Reading a minibinder's interface, one mutant at a time

The target, a transcriptional regulator from Anaerolineae (possibly a single domain of it): MKLIAAILDERDVDNVMTALTGQNIHLTHISNTGGLLDSGNATLLIGVEEEHVPQVIEVIRDRAASRPSFVPYTYDSTLVSVGIAEVQVGGYLTFVLNVDHFEQV

The starting design, a 76-residue minibinder: NNASFRFRNFKSREDISEFLSELVEELAEQFGGDPDRYREELERAADEIERRKGLSVEEKIAELAQRAARIYLNSQ

Backbone model:
Amino acid sequence: MKLIAAILDERDVDNVMTALTGQNIHLTHISNTGGLLDSGNATLLIGVEEEHVPQVIEVIRDRAASRPSFVPYTYDSTLVSVGIAEVQVGGYLTFVLNVDHFEQV
Amino acid sequence: NNASFRFRNFKSREDISEFLSELVEELAEQFGGDPDRYREELERAADEIERRKGLSVEEKIAELAQRAARIYLNSQ
Repeated sequence: MKLIAAILDERDVDNVMTALTGQNIHLTHISNTGGLLDSGNATLLIGVEEEHVPQVIEVIRDRAASRPSFVPYTYDSTLVSVGIAEVQVGGYLTFVLNVDHFEQV
Repeated sequence: NNASFRFRNFKSREDISEFLSELVEELAEQFGGDPDRYREELERAADEIERRKGLSVEEKIAELAQRAARIYLNSQ
């Protein structure tokens, strides 16, 4: 039995959770706890058998990977100008851990 | 249609230290670097987390995982 701790952008959480629960994968969602990270990140705690770890990683990768987004911006406090900037959105990190300390509820 | 899970035995700092050791191993395996450094940083974070009131075990685990992620990102 493995625990996957996935840290991802909270904007991607619902998409990932819907896909995982639709595949009957058990998880706990922990919203931003106001802790050590400043960004809008969330943590999913996902308990699975080792044989299903690649499946979970693939779902997360497909939906939470870092990708470009295009946003307008204004510069110069004395002039209003509109431009388009490319920024990266999303991104995730997973830890795959051995655990003996959980049960299905 | 989905059951959830919960950590049954994370009731003490010793249990959180076990999870912390798994994080240190994972950081060293995935990203290289000094496991003693990772342990030092994560133990400091765990002490800070244990001083906060009202956190469930799952919330404490999530905070540790987020700190491990920050260590990785700062090493980039």

The site is a largely hydrophobic sheet surface on the target, including Leu3, Ile7, Ile30, Leu45, Leu93, Phe95 and Leu97, bordered by loops. The binder lays its first and third helices across it, while its N-terminal loop runs beside the target's tail, His101 to Val105.

All structures and binding outcomes here are computed predictions, not measurements. Each mutant is made from, and compared with, the best design so far, called the incumbent.

1. Is valine in place of Phe5 likely to harm binding? This binder loop residue packs against the target's Leu3, His26, Ile46, Gly47 and Phe102 and hydrogen-bonds through its backbone to Thr28. No, a large benefit is predicted, and the mutant becomes the incumbent. Valine keeps the hydrogen bond, gives up the target's Leu3 and Gly47 and picks up Leu27, while the binder's Phe7 reaches the target's His101. A compact, branched side chain may let the loop settle more comfortably.

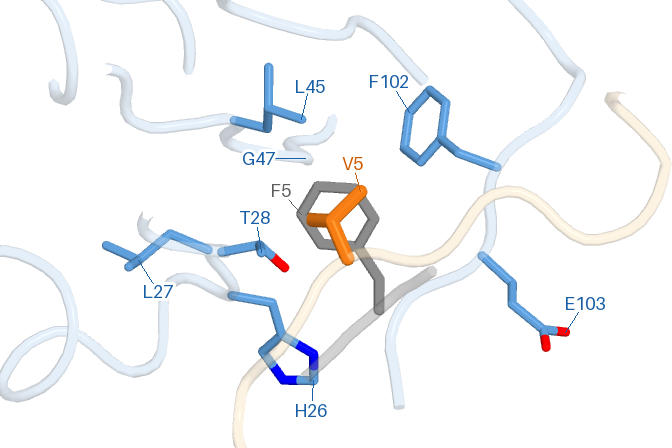
Valine in place of Phe5 near the target's His26, Leu27, Thr28 and Phe102, with the old side chain gray, the new one orange and target residues blue. Each close-up shows one of several predicted models, with close polar atoms joined by dashes; the discussion ignores those that don't recur across predictions.

2. Is methionine in place of Gln66 likely to make the binder stickier? From the third helix, glutamine touches the target's Ile7 and Leu37 and hydrogen-bonds to Asn32 and Thr43. No, predicted binding is about the same, so the incumbent stays. Methionine keeps the packing and adds the target's Asn41 and Ala42, perhaps offsetting the hydrogen bonds it loses.

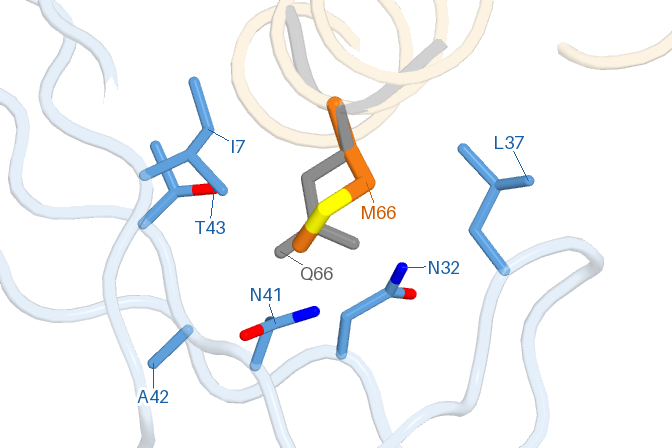
Methionine in place of Gln66, with the target's Ile7, Leu37, Asn41 and Ala42.

3. Does tyrosine in place of Ala65 gain or lose predicted affinity? This third-helix alanine only grazes the target's Ala5, Ile7 and Phe95. The predicted loss is large. Tyrosine packs against the target's Ala5, Leu45, Phe95 and Leu97, but the binder's Glu22 lets go of the target's Asn98 and Phe7 leaves His101. The ring probably props the surfaces apart: touching more locally need not improve the overall fit.

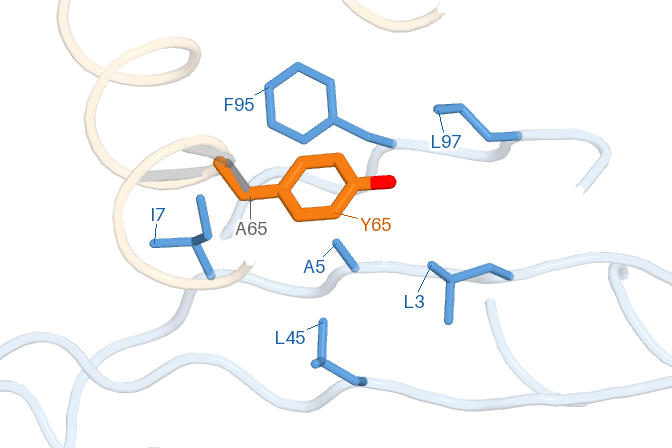
Tyrosine in place of Ala65, with the target's Ala5, Leu45, Phe95 and Leu97.

4. With phenylalanine in place of Ala69, is tighter binding expected? This alanine, a helical turn further on, rests against the target's Ile7. No, modelled binding is far weaker. The ring adds the target's Asn41 and Leu93, yet the binder's Leu23 leaves the target's Leu97 and Glu22 loses its hydrogen bond to Asn98. Again, bulk on the third helix seems to unseat the first.

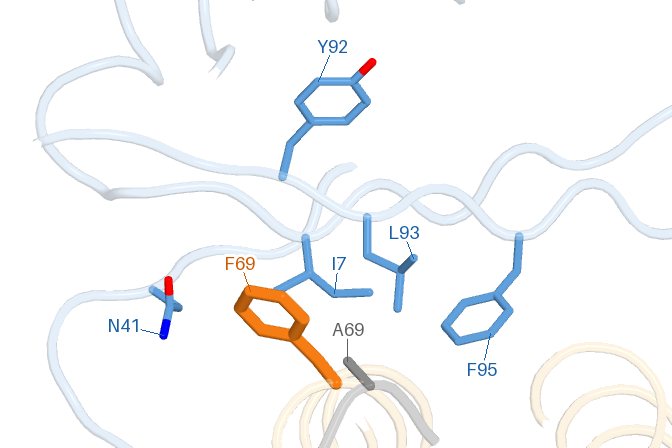
Phenylalanine in place of Ala69, with the target's Ile7, Asn41 and Leu93.

5. Are tyrosine in place of Phe7 and arginine in place of Ala68 an improvement or a liability? Phe7, in the loop, contacts the target's Leu3, His101 and Phe102; Ala68, in the third helix, lies against its Phe95. The pair is a major predicted liability and yields no reliable pose. Both changes bring polar groups to greasy contacts, which may be costly, but neither can be blamed alone.

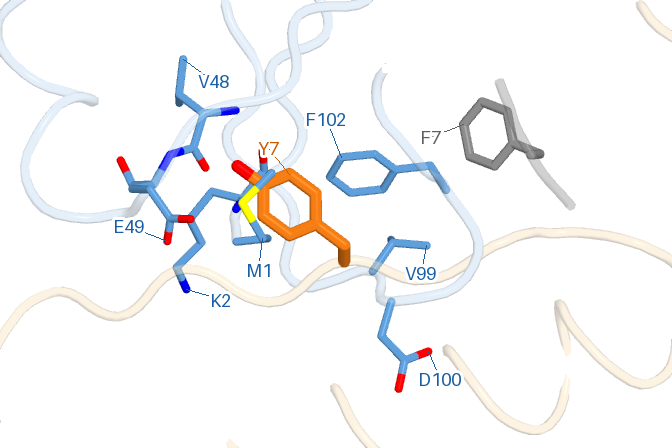
Tyrosine in place of Phe7, overlaid on the earlier pose, near the target's Met1, Val99 and Phe102.

6. Do glutamine in place of Glu26 and glutamate in place of Ile61 reduce predicted affinity? Glu26, in the first helix, packs against the target's Phe95 and Val96 and hydrogen-bonds to the Val96 backbone; Ile61, in the third, meets its Leu45. Yes, predicted affinity falls sharply, and the binder cannot be placed with confidence. Burying a charge against leucine is a plausible cause, though this mutant does not separate the changes.

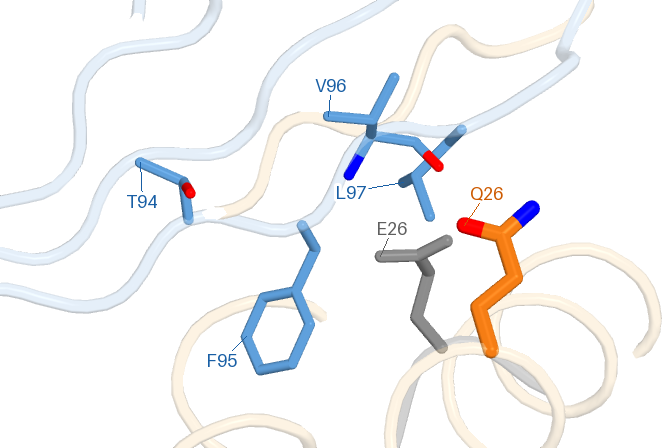
Glutamine in place of Glu26, overlaid on the earlier pose, beside the target's Phe95 and Val96.

7. Are asparagine in place of Asp15 and phenylalanine in place of Ala62 likely to be harmful? Asp15, in the first helix, just brushes the target's His101, while Ala62, in the third, sits against its Ile30 and Thr43. Yes, they are likely very harmful, and no dependable pose emerges. The ring may not fit where a methyl group did, but the asparagine could also contribute.

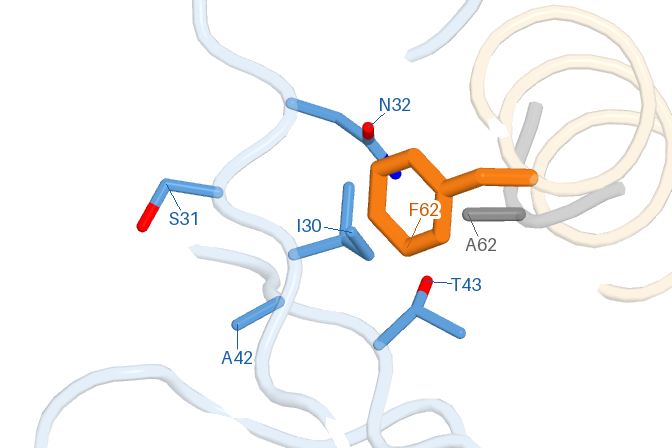
Phenylalanine in place of Ala62, overlaid on the earlier pose, by the target's Ile30 and Thr43.

8. Is leucine in place of Phe7 likely to make the binder stickier? The ring bridges the target's Leu3, His101 and Phe102. No, it is predicted to be less sticky. Leucine holds only the target's Phe102, and the binder's Glu26 loses its grip on Val96. A smaller side chain without a flat face probably fills this space less well.

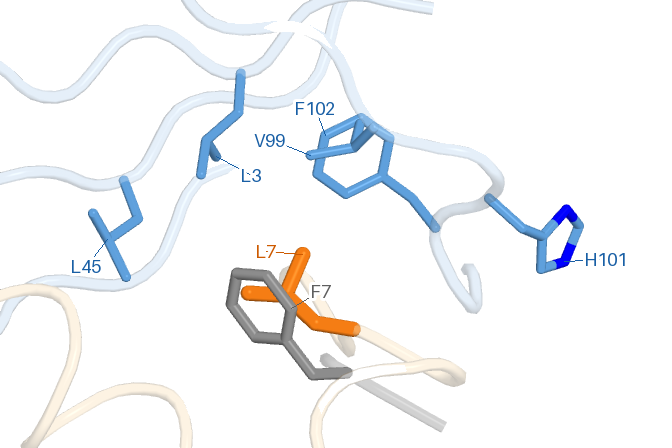
Leucine in place of Phe7, with the target's Leu3, His101 and Phe102.

9. Does lysine in place of Glu58 gain or lose predicted affinity? This third-helix glutamate lies against the target's Leu45. It loses heavily in the prediction, leaving no trustworthy pose. The position seems sensitive to charge reversal, although a contact with uncharged leucine does not explain why.

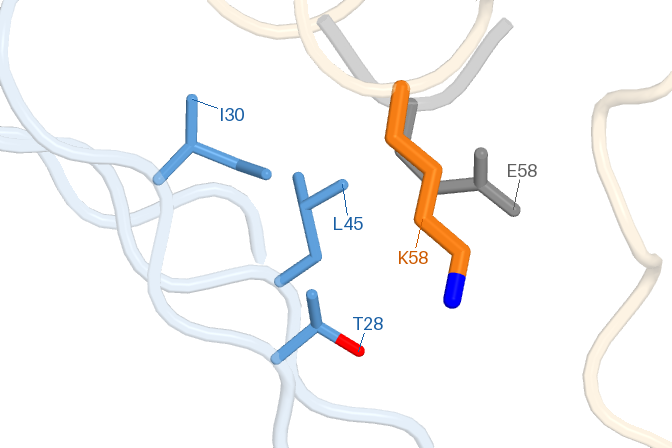
Lysine in place of Glu58, with the target's Thr28, Ile30 and Leu45.

10. With leucine in place of Phe7 and glutamine in place of Glu26 together, is tighter binding expected? Phe7 contacts the target's Leu3, His101 and Phe102, and Glu26 its Phe95 and Val96. No, predicted binding is weaker. Leucine now touches the target's Leu3 and Val99, while glutamine keeps Phe95 and the Val96 hydrogen bond but loses the Val96 packing. Leucine alone is already unfavorable, so glutamine's share is unclear.

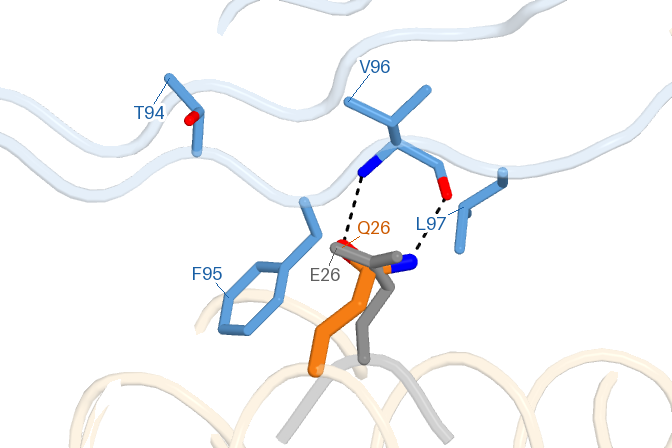
Glutamine in place of Glu26, with the target's Phe95 and Val96.

11. Is histidine in place of Phe10 an improvement or a liability? This loop phenylalanine leans on the target's His101. Neither: it is predicted to be neutral, and the incumbent stays. Histidine makes no lasting contact, but the binder's Phe7 and Glu18 reach the target's Val99, and Glu18 hydrogen-bonds to the Asp100 backbone. The old contact seems dispensable or easily compensated.

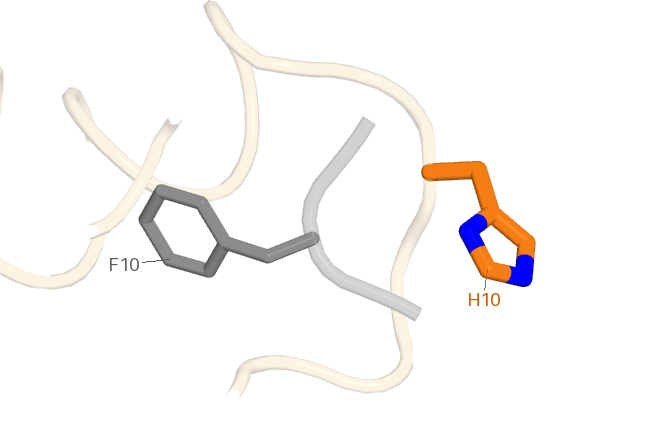
Histidine in place of Phe10, with the earlier binder overlaid on the mutant's pose and no target residue near enough to draw.

12. Do leucine in place of Ala3 and tyrosine in place of Ser4 reduce predicted affinity? Near the binder's N-terminus, Ala3 touches the target's His26 and pairs backbones with Leu27, while Ser4 pairs with Val105. Yes, the computed drop is large. Leucine gains the target's Thr21 and tyrosine packs against Thr28 and Val105, but the backbone bonds to Leu27 and, from the binder's Arg8, to His101 disappear. Together the larger side chains may pull the loop out of line.

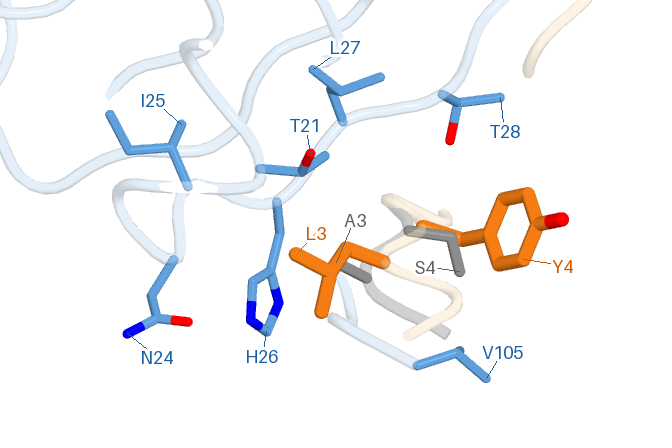
Leucine in place of Ala3 and tyrosine in place of Ser4, with the target's Thr21, His26, Thr28 and Val105.

13. Are aspartate in place of Phe10 and isoleucine in place of Gln66 likely to be harmful? Phe10 touches the target's His101; Gln66 packs against its Ile7 and Leu37 and hydrogen-bonds to Asn32 and Thr43. Yes, they are likely harmful. Aspartate finds no stable partner, and isoleucine touches only the target's Asn32. Unlike methionine, it may be too short to make up for the lost hydrogen bonds, though the new charge could matter too.

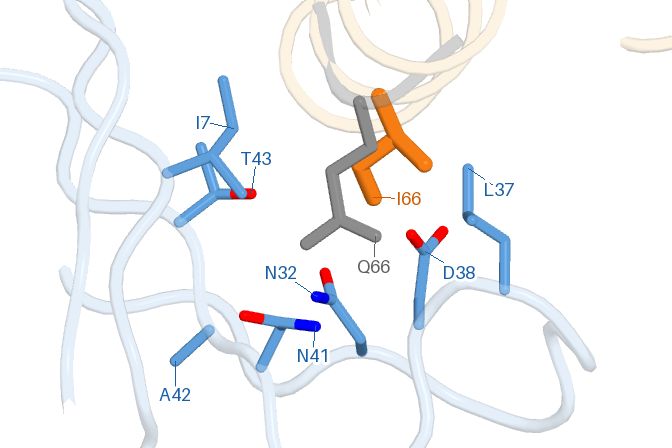
Isoleucine in place of Gln66, with the target's Ile7, Asn32, Leu37 and Thr43.

14. Are alanine in place of Glu22 and methionine in place of Glu58 likely to make the binder stickier? Glu22, in the first helix, packs against the target's Leu97 and Asn98 and hydrogen-bonds to the Asn98 backbone; Glu58 meets its Leu45. No, the mutant is predicted to be far less sticky. Alanine retains only the target's Leu97, methionine moves to Thr28 and Ile30, and the binder's Val5 slips off His26 and Leu27. Either glutamate may be helping to position the binder.

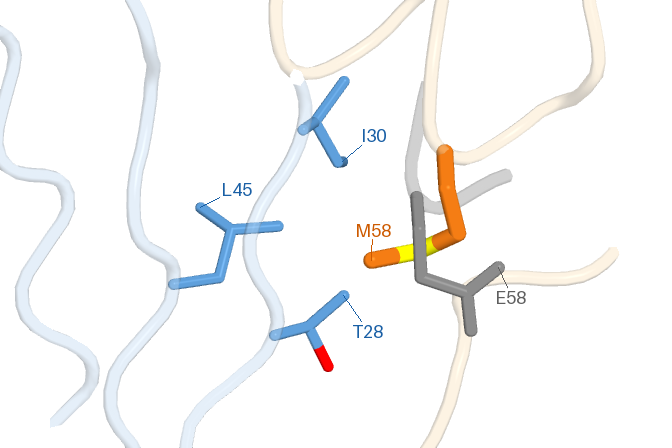
Methionine in place of Glu58, with the target's Thr28, Ile30 and Leu45.

15. With aspartate in place of Glu63 and leucine in place of Ala69, is predicted affinity gained or lost? Glu63, in the third helix, skims the target's Asn32 and Gly34 to Leu36, and Ala69 rests on its Ile7. Much is lost in the prediction, and no convincing pose remains. Crowding at binder position 69 would agree with the phenylalanine result, but aspartate, a poor helix former, may share the blame.

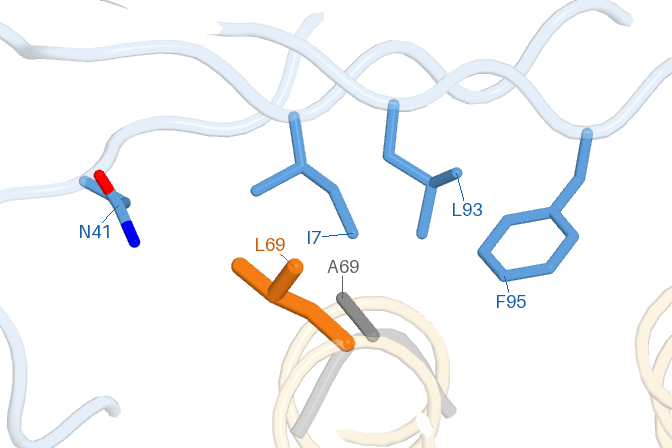
Leucine in place of Ala69, overlaid on the earlier pose, near the target's Ile7, Leu93 and Phe95.

16. With glycine in place of Ser4 and proline in place of Arg8, is tighter binding expected? These loop residues pair backbones with the target's Val105 and His101 respectively, and Arg8 forms a salt bridge with its Glu103. Yes, predicted binding is tighter, and this mutant becomes the incumbent. The pose shifts: glycine hardly touches the target, and Val5 leaves the target's His26, Leu27 and Thr28. Pro8, Arg6 and Asp15 of the binder now gather around the target's Phe102, with Arg6 hydrogen-bonding to the Asp100 backbone. Flexible glycine and rigid proline may jointly favor a new loop path; their contributions cannot be separated.

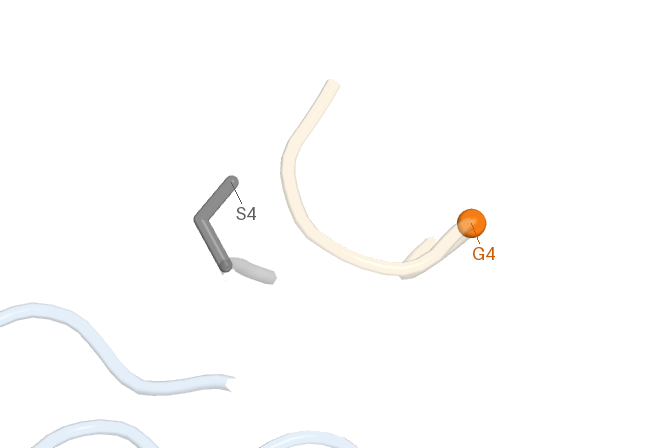
Glycine in place of Ser4, with the earlier binder overlaid on the mutant's pose and no target residue near enough to draw.

17. Are lysine in place of Arg6 and threonine in place of Leu73 an improvement or a liability? Arg6 packs against the target's Phe102 and hydrogen-bonds to its Asp100 backbone; Leu73, in the third helix, has no regular target contact. They are a predicted liability. Lysine loses both interactions and touches the target's Glu103 instead, while threonine stays out of contact. Arginine's flat, hydrogen-bonding head may be missed, though threonine could also weaken the helix.

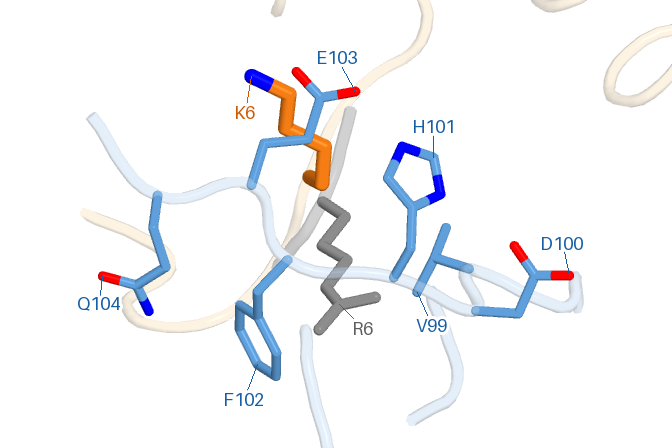
Lysine in place of Arg6, with the target's Asp100, Phe102 and Glu103.

18. Does glutamine in place of Glu26, on its own, reduce predicted affinity? The glutamate still packs against the target's Phe95 and Val96 and hydrogen-bonds to the Val96 backbone. Yes, predicted affinity decreases. Glutamine keeps the bond but loses the packing, and the binder's Pro8 and Asp15 leave the target's Phe102. A charged acceptor may anchor the helix more firmly, though the distant losses have no obvious explanation.

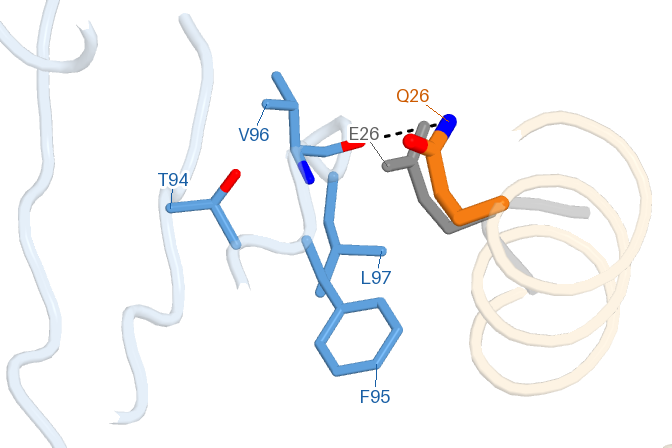
Glutamine in place of Glu26, with the target's Thr94, Phe95, Val96 and Leu97.

The best design is mutant 16, carrying valine in place of Phe5, glycine in place of Ser4 and proline in place of Arg8. It is predicted to bind far better than the start, with a confidently modelled interface.

Its sequence: NNAGVRFPNFKSREDISEFLSELVEELAEQFGGDPDRYREELERAADEIERRKGLSVEEKIAELAQRAARIYLNSQ

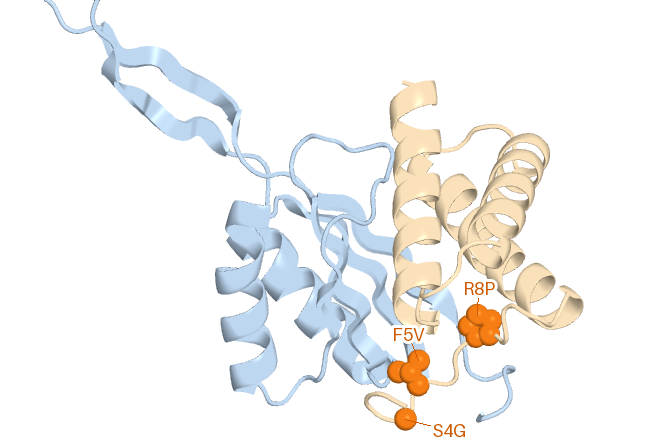
The whole final complex, with the target pale blue, the binder pale orange and the side chains that differ from the start as orange spheres.

What does this target want? The predictions favor a close hydrophobic fit over its sheet. The binder's Phe19, Leu23, Leu27, Phe31 and Tyr72 cover the target's Leu93, Phe95 and Leu97, and Ile61 meets its Leu45, although none is tested singly. Small side chains are favored at binder positions 65 and 69, and possibly at 62 and 68, which change only in pairs.

Around that core, the predictions favor glutamate at binder positions 26 and 58, and perhaps 22; these hydrogen-bond to the target's Val96 backbone, Thr28 and Asn98 backbone respectively. Position 66 accepts glutamine or methionine. In the loop, they favor phenylalanine at 7 against the target's Leu3, valine at 5 (a gain seen before the pose shifts), glycine at 4 together with proline at 8, and probably arginine at 6 beside the target's Phe102.

They argue against large rings on the third helix's closely packed alanines, lysine at binder position 58 and, less certainly, added bulk at 3 and 4 or charges against the hydrophobic sheet.